Side-chain changes in an antibody Fv against Marispirochaeta ferredoxin

This site on the ferredoxin from Marispirochaeta posed a problem of mixed chemistry. Its helices and loops placed glutamate and aspartate side chains, which are costly to take out of water, beside leucine, proline and other nonpolar groups that benefit from being covered. The binder, an antibody Fv, had to accommodate both. All structures and outcomes described here were computed, and none was tested by experiment.

Target sequence: MRVTINKQQCVGCGLCEELLPEVFIMQNQKSRVKQEGLKKADKYEVLTIAEDCPAEAIIVSENADDES

Starting Fv: VH: QVQLQESGPGLVEPSGTLSLTCAVSGGPMLPHHLWTWVRQTPGTGLEWIGEISYSGITNYNPSLKSRVTISVDKSKNQFSLKLSSVIAADTAAYYCARGVYYYNTPAYWGQGTLVTVSS VL: DIQMTQSPSSLSASVGDRVSITCRASQNINSNINWYQQKPGKAPKLLINALGLRRSGVPSRVSGSGSGTDFTLTISSLQSEDFATYYCQQALSLPLTFGQGTKVEIK

Numbering runs sequentially along each chain and follows no antibody scheme. Binder residues are marked heavy or light. Each mutant was made from, and compared with, the baseline, meaning the best design up to that point.

In the starting model, CDR-H1 lay along the target helix that carries Y44, E45 and T48. CDR-H3 reached from target E51 and D52 across to L15 and E18, and CDR-L2 covered target V11 and the loop containing P54, A55 and E56.

Heavy Y102F, in CDR-H3, left predicted binding about the same and was not kept. The tyrosine had rested against target L15 and E18 and hydrogen-bonded to E18. Phenylalanine, lacking the hydroxyl, retained only the L15 contact, which suggested that the neutral hydrogen bond had been worth little.

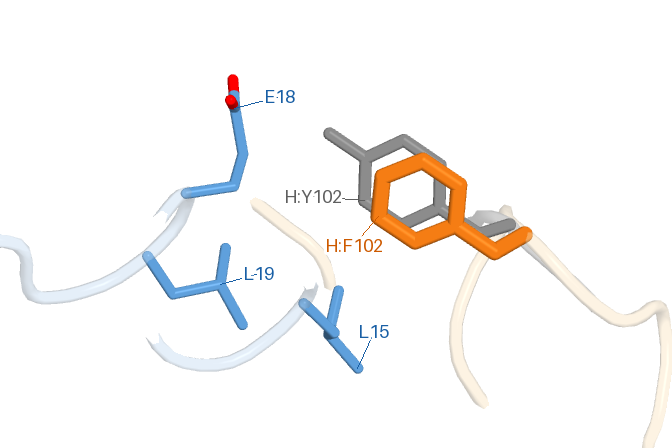
Heavy Y102F is shown with the old side chain in gray, the new one in orange, and target L15, E18 and L19 in blue. Only one of the repeated predictions is pictured each time, with dashes for its possible hydrogen bonds; the description keeps to bonds found in a majority of the models.

Heavy Y102V was computed to be neutral as well, so the tyrosine stayed. The much shorter valine made no consistent contact with the target, giving up L15 as well as E18. The aromatic ring therefore seemed to contribute little on balance, despite its place in the interface.

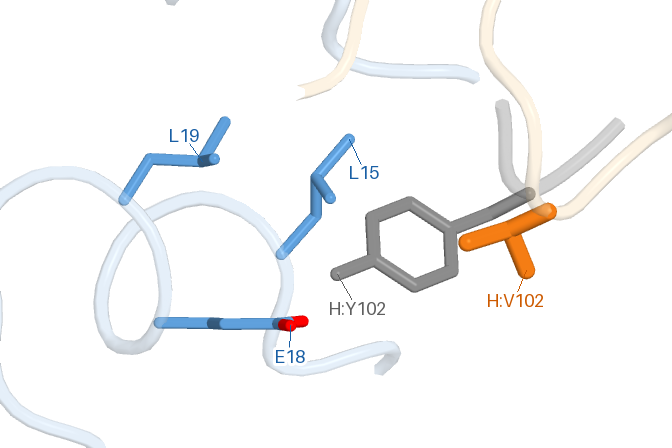
Heavy Y102V is shown with target L15, E18 and L19.

Heavy L30I, in CDR-H1, was predicted to weaken binding and was dropped. Leucine had lain against target E45 and T48, whereas the isoleucine mutant could not be placed reliably on the target. Branching next to the backbone may have suited this loop poorly, but there were no dependable contacts to confirm that.

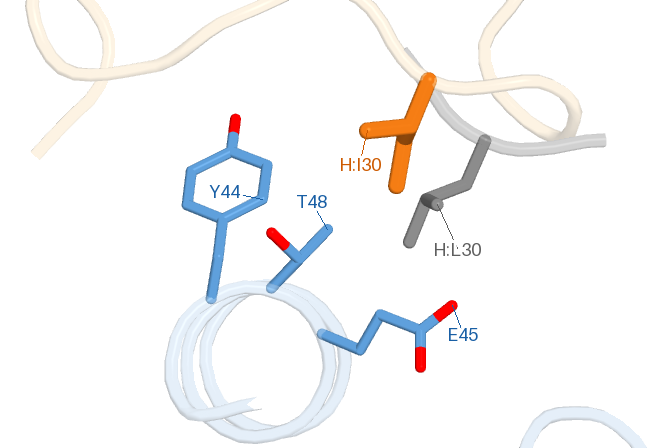
Heavy L30I is shown with target Y44, E45 and T48.

For heavy G26A, also in CDR-H1, the predicted effect was negligible, and the baseline stood. Glycine had only grazed target Y44, and alanine did no more. The added methyl group appeared to be tolerated at this edge of the site without covering anything useful.

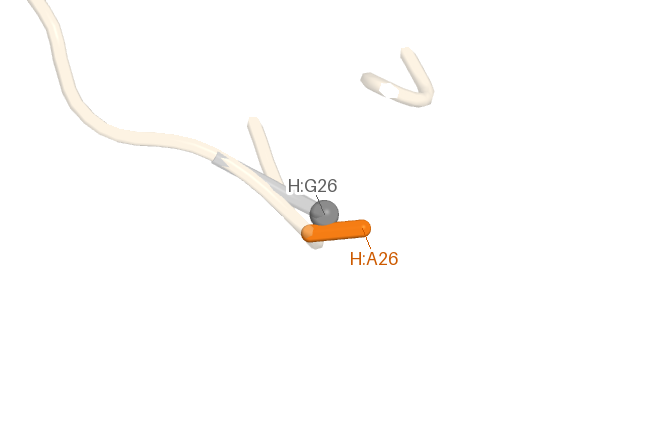
Heavy G26A is shown with no target residue close enough to be drawn.

Heavy L30F was expected neither to help nor to hurt and was set aside. Phenylalanine kept the leucine's contacts with target E45 and T48 and also reached Y44. Elsewhere, heavy V2 and heavy Y108 lost their packing against target E51, so the local gain may have been offset farther along the helix.

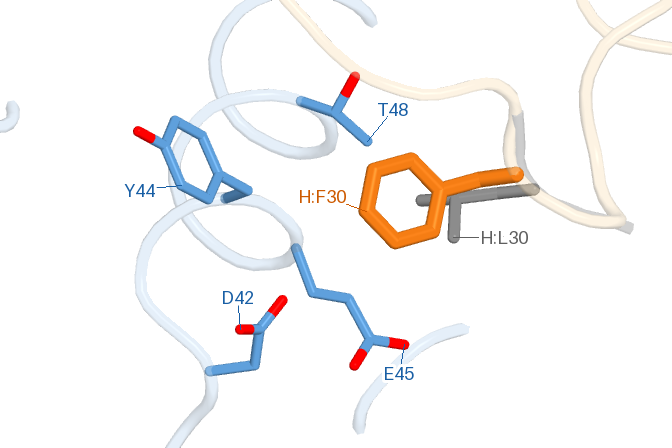
Heavy L30F is shown with target D42, Y44, E45 and T48.

Heavy G99R, in CDR-H3, was predicted to strengthen binding, and this mutant became the baseline. Neither glycine nor arginine held a lasting contact with the target, so the contacts did not explain the gain. Longer-range attraction to the acidic surface was one possibility, and a less flexible loop after the loss of glycine was another.

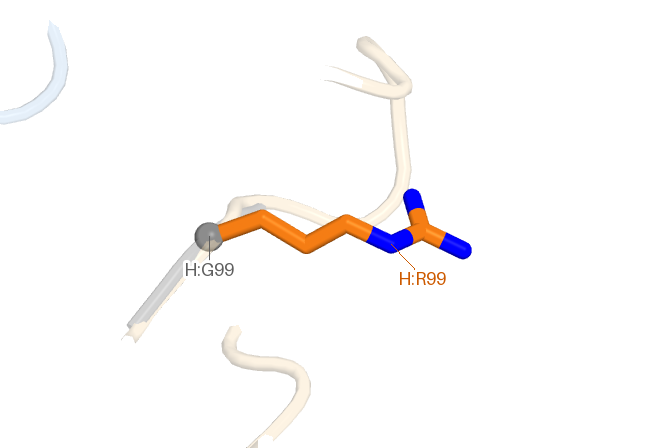
Heavy G99R is shown with no target residue near enough to appear.

Heavy P28Y, in CDR-H1, made no appreciable difference to predicted binding and was not carried forward. Proline had touched only target Y44. Tyrosine lay against target D42, Y44 and E45, hydrogen-bonded to D42, and used its backbone to bond to T48. The cost of drawing polar groups out of water, or of losing proline's rigidity, may have cancelled the value of these additions.

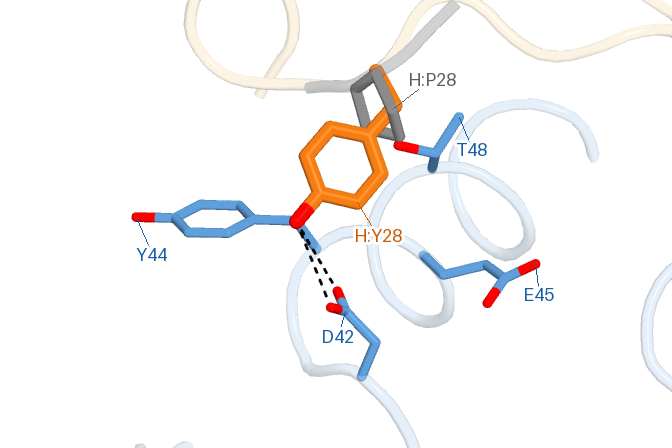
Heavy P28Y is shown with target D42, Y44, E45 and T48.

The predicted effect of heavy H32N, in CDR-H1, was negative, and histidine was retained. Both side chains sat against target L19 and hydrogen-bonded to target D52, so the contacts alone gave no reason for the loss. The imidazole ring may have filled the space or oriented the bond better than the smaller amide.

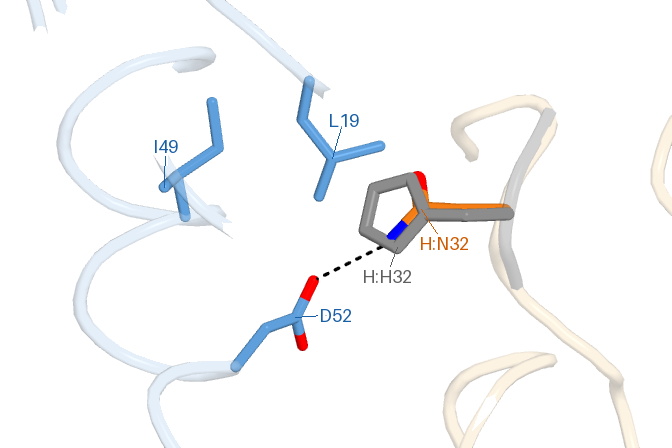
Heavy H32N is shown with target L19, I49 and D52.

Light L51V, in CDR-L2, was computed to be strongly unfavorable and was discarded. Leucine had covered the ring of target P54, and with valine the model found no trustworthy arrangement of the complex. Valine is also nonpolar, but it is shorter and branches earlier, so reach and shape probably mattered here.

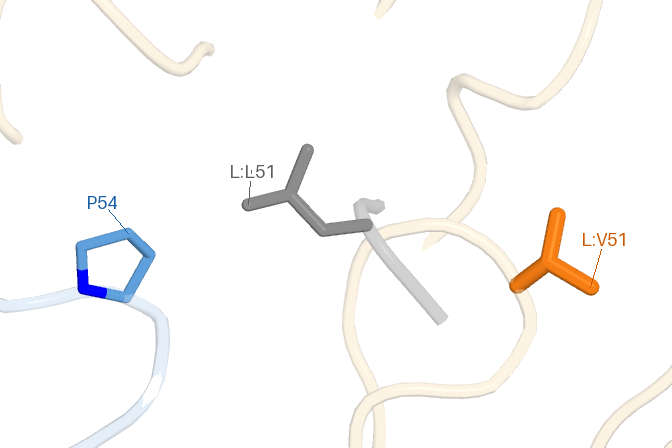
Light L51V is shown laid onto the earlier design's pose, beside target P54.

Light S56R, in CDR-L2, was expected to help, and it joined heavy G99R in the baseline. Serine had hydrogen-bonded to target E56 through both its backbone and its side chain. Arginine preserved the backbone bond, lay against the glutamate, formed a salt bridge with it and also bonded to its backbone. A long cationic side chain apparently matched this acidic loop residue better than a short neutral one.

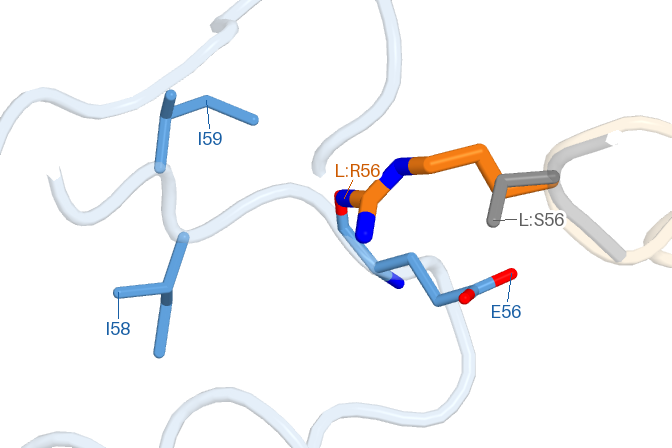
Light S56R is shown with target E56, I58 and I59.

Light R55T, at the adjacent position, was expected to hurt and was rejected. The arginine had packed against target E56 and formed a salt bridge with it, while threonine scarcely reached it. Light R56 also lost its hydrogen bond to the backbone of target E56. Light R55 thus seemed both to pair with the charge and to help position its neighbor.

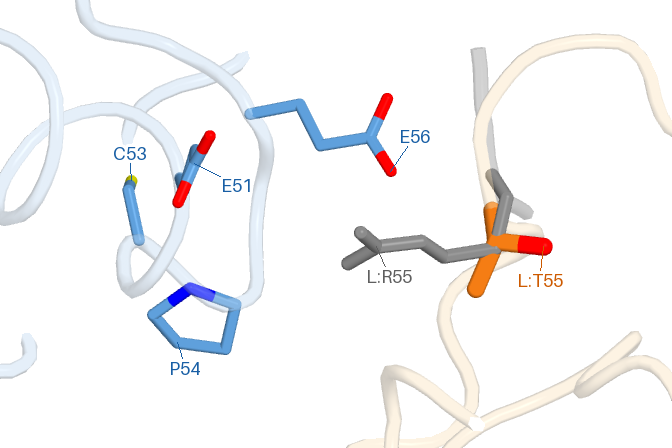
Light R55T is shown with target E51, C53, P54 and E56.

Heavy R98F, at the base of CDR-H3, was predicted to weaken binding greatly, leaving the baseline unchanged. Arginine had formed salt bridges with target E51 and D52, and the phenylalanine mutant yielded no reliable binding geometry. A nonpolar ring cannot compensate adjacent carboxylates, which was the likely cause, although this substitution changed shape as well as charge.

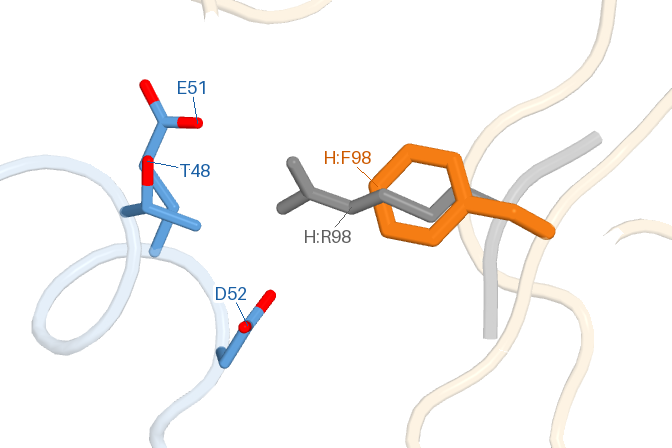
Heavy R98F is shown with target T48, E51 and D52.

Heavy V100E, in CDR-H3, was computed to be unfavorable, so valine remained. Valine had rested against target D52, and glutamate did the same. The contact survived but now brought like charges together, and repulsion was the most plausible explanation.

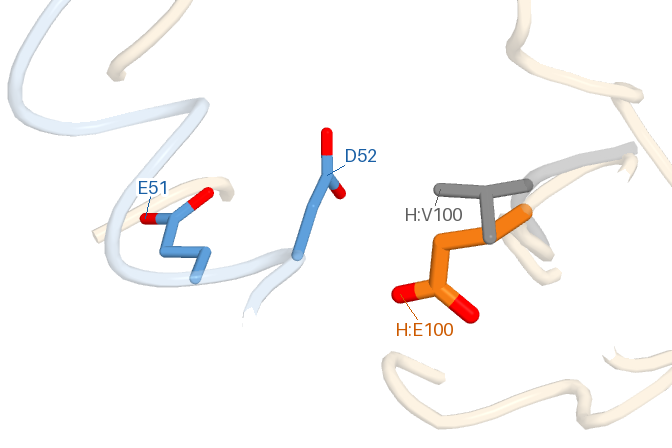
Heavy V100E is shown with target E51 and D52.

For heavy Y102R the predicted effect was positive, and the substitution was added to the baseline. In the preceding baseline, tyrosine had touched target L15 and L19 and hydrogen-bonded to E18. Arginine stayed against L15, formed a salt bridge with E18 and donated a hydrogen bond to the backbone of target C13. Nearby, heavy V100 gained contact with target L15, and heavy Y101 gained a hydrogen bond to target E18. Since phenylalanine and valine had changed little, the benefit probably came from the charged, hydrogen-bonding tip of arginine and the accompanying adjustment of the loop.

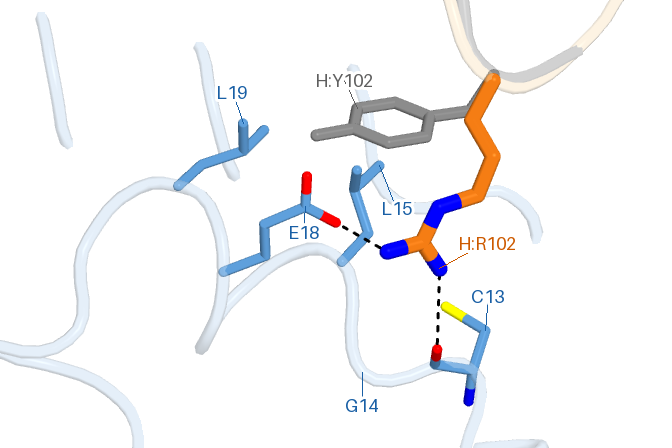
Heavy Y102R is shown with target C13, G14, L15, E18 and L19.

Heavy L30Y was computed to be roughly neutral and was not adopted. Leucine by then touched only target T48, while tyrosine lay against both E45 and T48 and hydrogen-bonded to the E45 backbone. As with phenylalanine, a larger side chain fitted without benefit. Leucine and both aromatics are unbranched at the first side-chain carbon, consistent with early branching having been the difficulty for isoleucine.

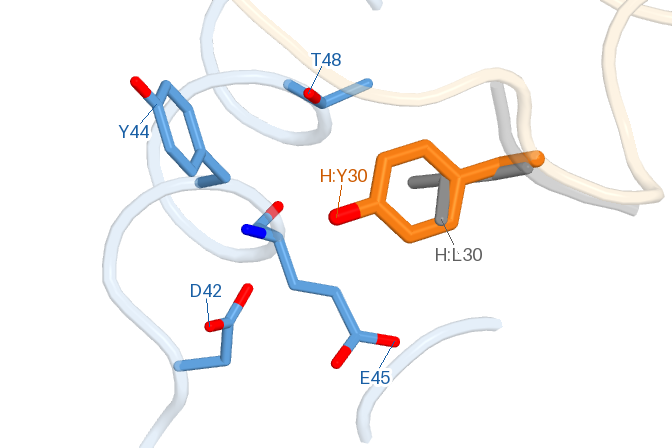
Heavy L30Y is shown with target D42, Y44, E45 and T48.

Heavy R102M was predicted to weaken binding, and the arginine was kept. Methionine lay against target L15 and L19 but lost the salt bridge to E18 and the bond to the C13 backbone. Heavy V100 also lost touch with target L15. A long, flexible side chain was evidently not enough, which supported the inference that the guanidinium group supplied the advantage.

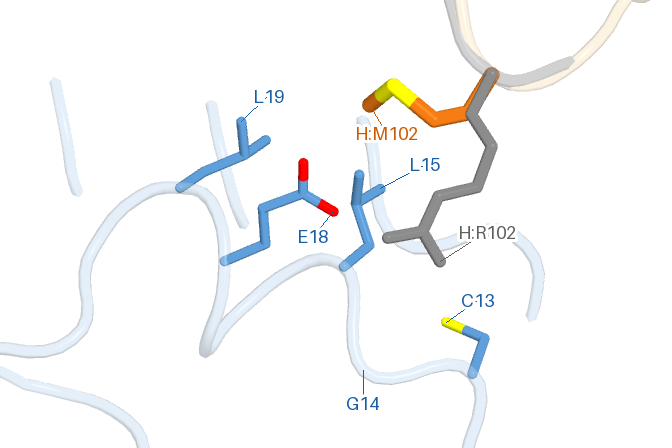
Heavy R102M is shown with target C13, G14, L15, E18 and L19.

Heavy Y101R, in CDR-H3, had essentially no predicted effect and was left out. Tyrosine had hydrogen-bonded to target E18, whereas arginine found no stable partner. General attraction to the acidic surface may have balanced the lost bond, or neither may have mattered much. In either case, extra positive charge did not guarantee a gain.

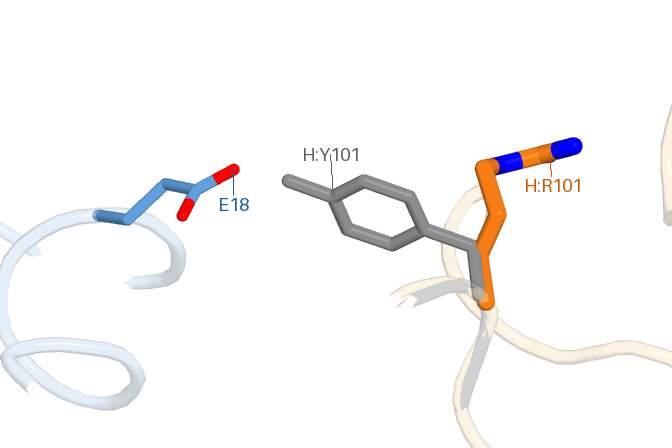
Heavy Y101R is shown with target E18.

With heavy P28I, predicted binding stayed level, and proline was retained. Isoleucine kept the contact with target Y44 and added one with E45. Together with the tyrosine mutant, this suggested that covering more of this end of the helix offered little.

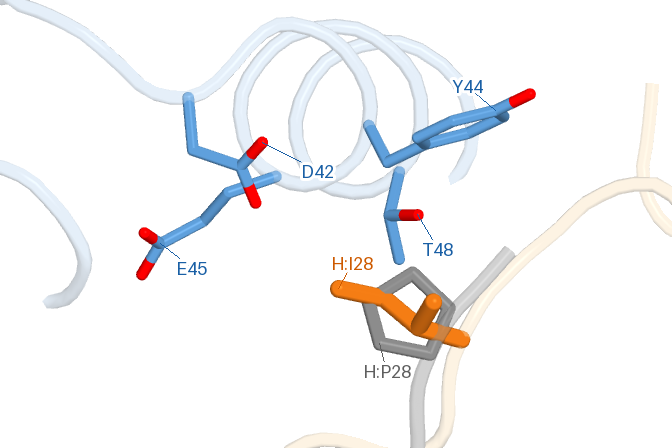
Heavy P28I is shown with target D42, Y44, E45 and T48.

The best design overall was heavy G99R + heavy Y102R + light S56R. It was computed to be far more favorable than the starting Fv, although confidence in its modelled interface was only moderate.

Final Fv: VH: QVQLQESGPGLVEPSGTLSLTCAVSGGPMLPHHLWTWVRQTPGTGLEWIGEISYSGITNYNPSLKSRVTISVDKSKNQFSLKLSSVIAADTAAYYCARRVYRYNTPAYWGQGTLVTVSS VL: DIQMTQSPSSLSASVGDRVSITCRASQNINSNINWYQQKPGKAPKLLINALGLRRRGVPSRVSGSGSGTDFTLTISSLQSEDFATYYCQQALSLPLTFGQGTKVEIK

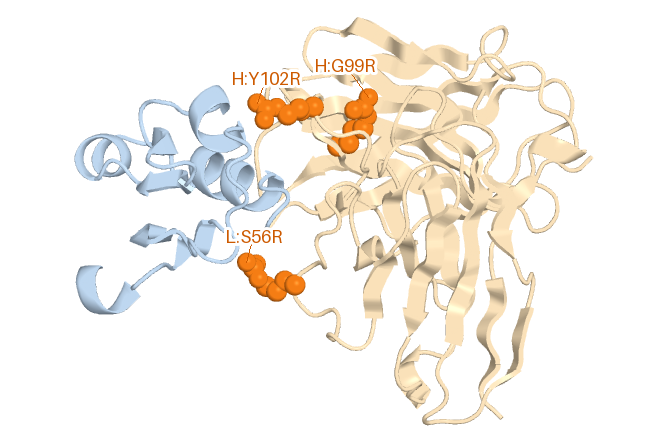
The whole final complex is shown with the target in pale blue, the binder in pale orange, and the side chains that differ from the start as orange spheres.

The predictions favored a binder that met this target's carboxylates with well-placed arginines: heavy R98 at target E51 and D52, light R55 and light R56 at target E56, and heavy R102 at target E18, where it also reached the C13 backbone. Arginine was preferred to glycine at heavy 99 too, though without a direct partner to explain why. Around these charges, the models favored leucine at light 51 over target P54, histidine at heavy 32 against target L19 and D52, and uncharged valine at heavy 100 against target L15 and D52. Heavy V2, H33, Y103 and Y108 and light N49 and L53 also lined the interface, but they were never varied, so their preferences remained unknown.

The predictions argued against removing a salt-bridging arginine, placing an acid beside target D52, exchanging heavy H32 for a smaller amide, or replacing the leucines at heavy 30 and light 51 with side chains that branch next to the backbone. They were indifferent to the larger residues tried at heavy 26 and 28, to aromatics at heavy 30 and to arginine at heavy 101. Added contact or charge alone was an unreliable guide, and the best-explained predicted gains came where a positive side chain could reach a particular carboxylate and the target backbone nearby.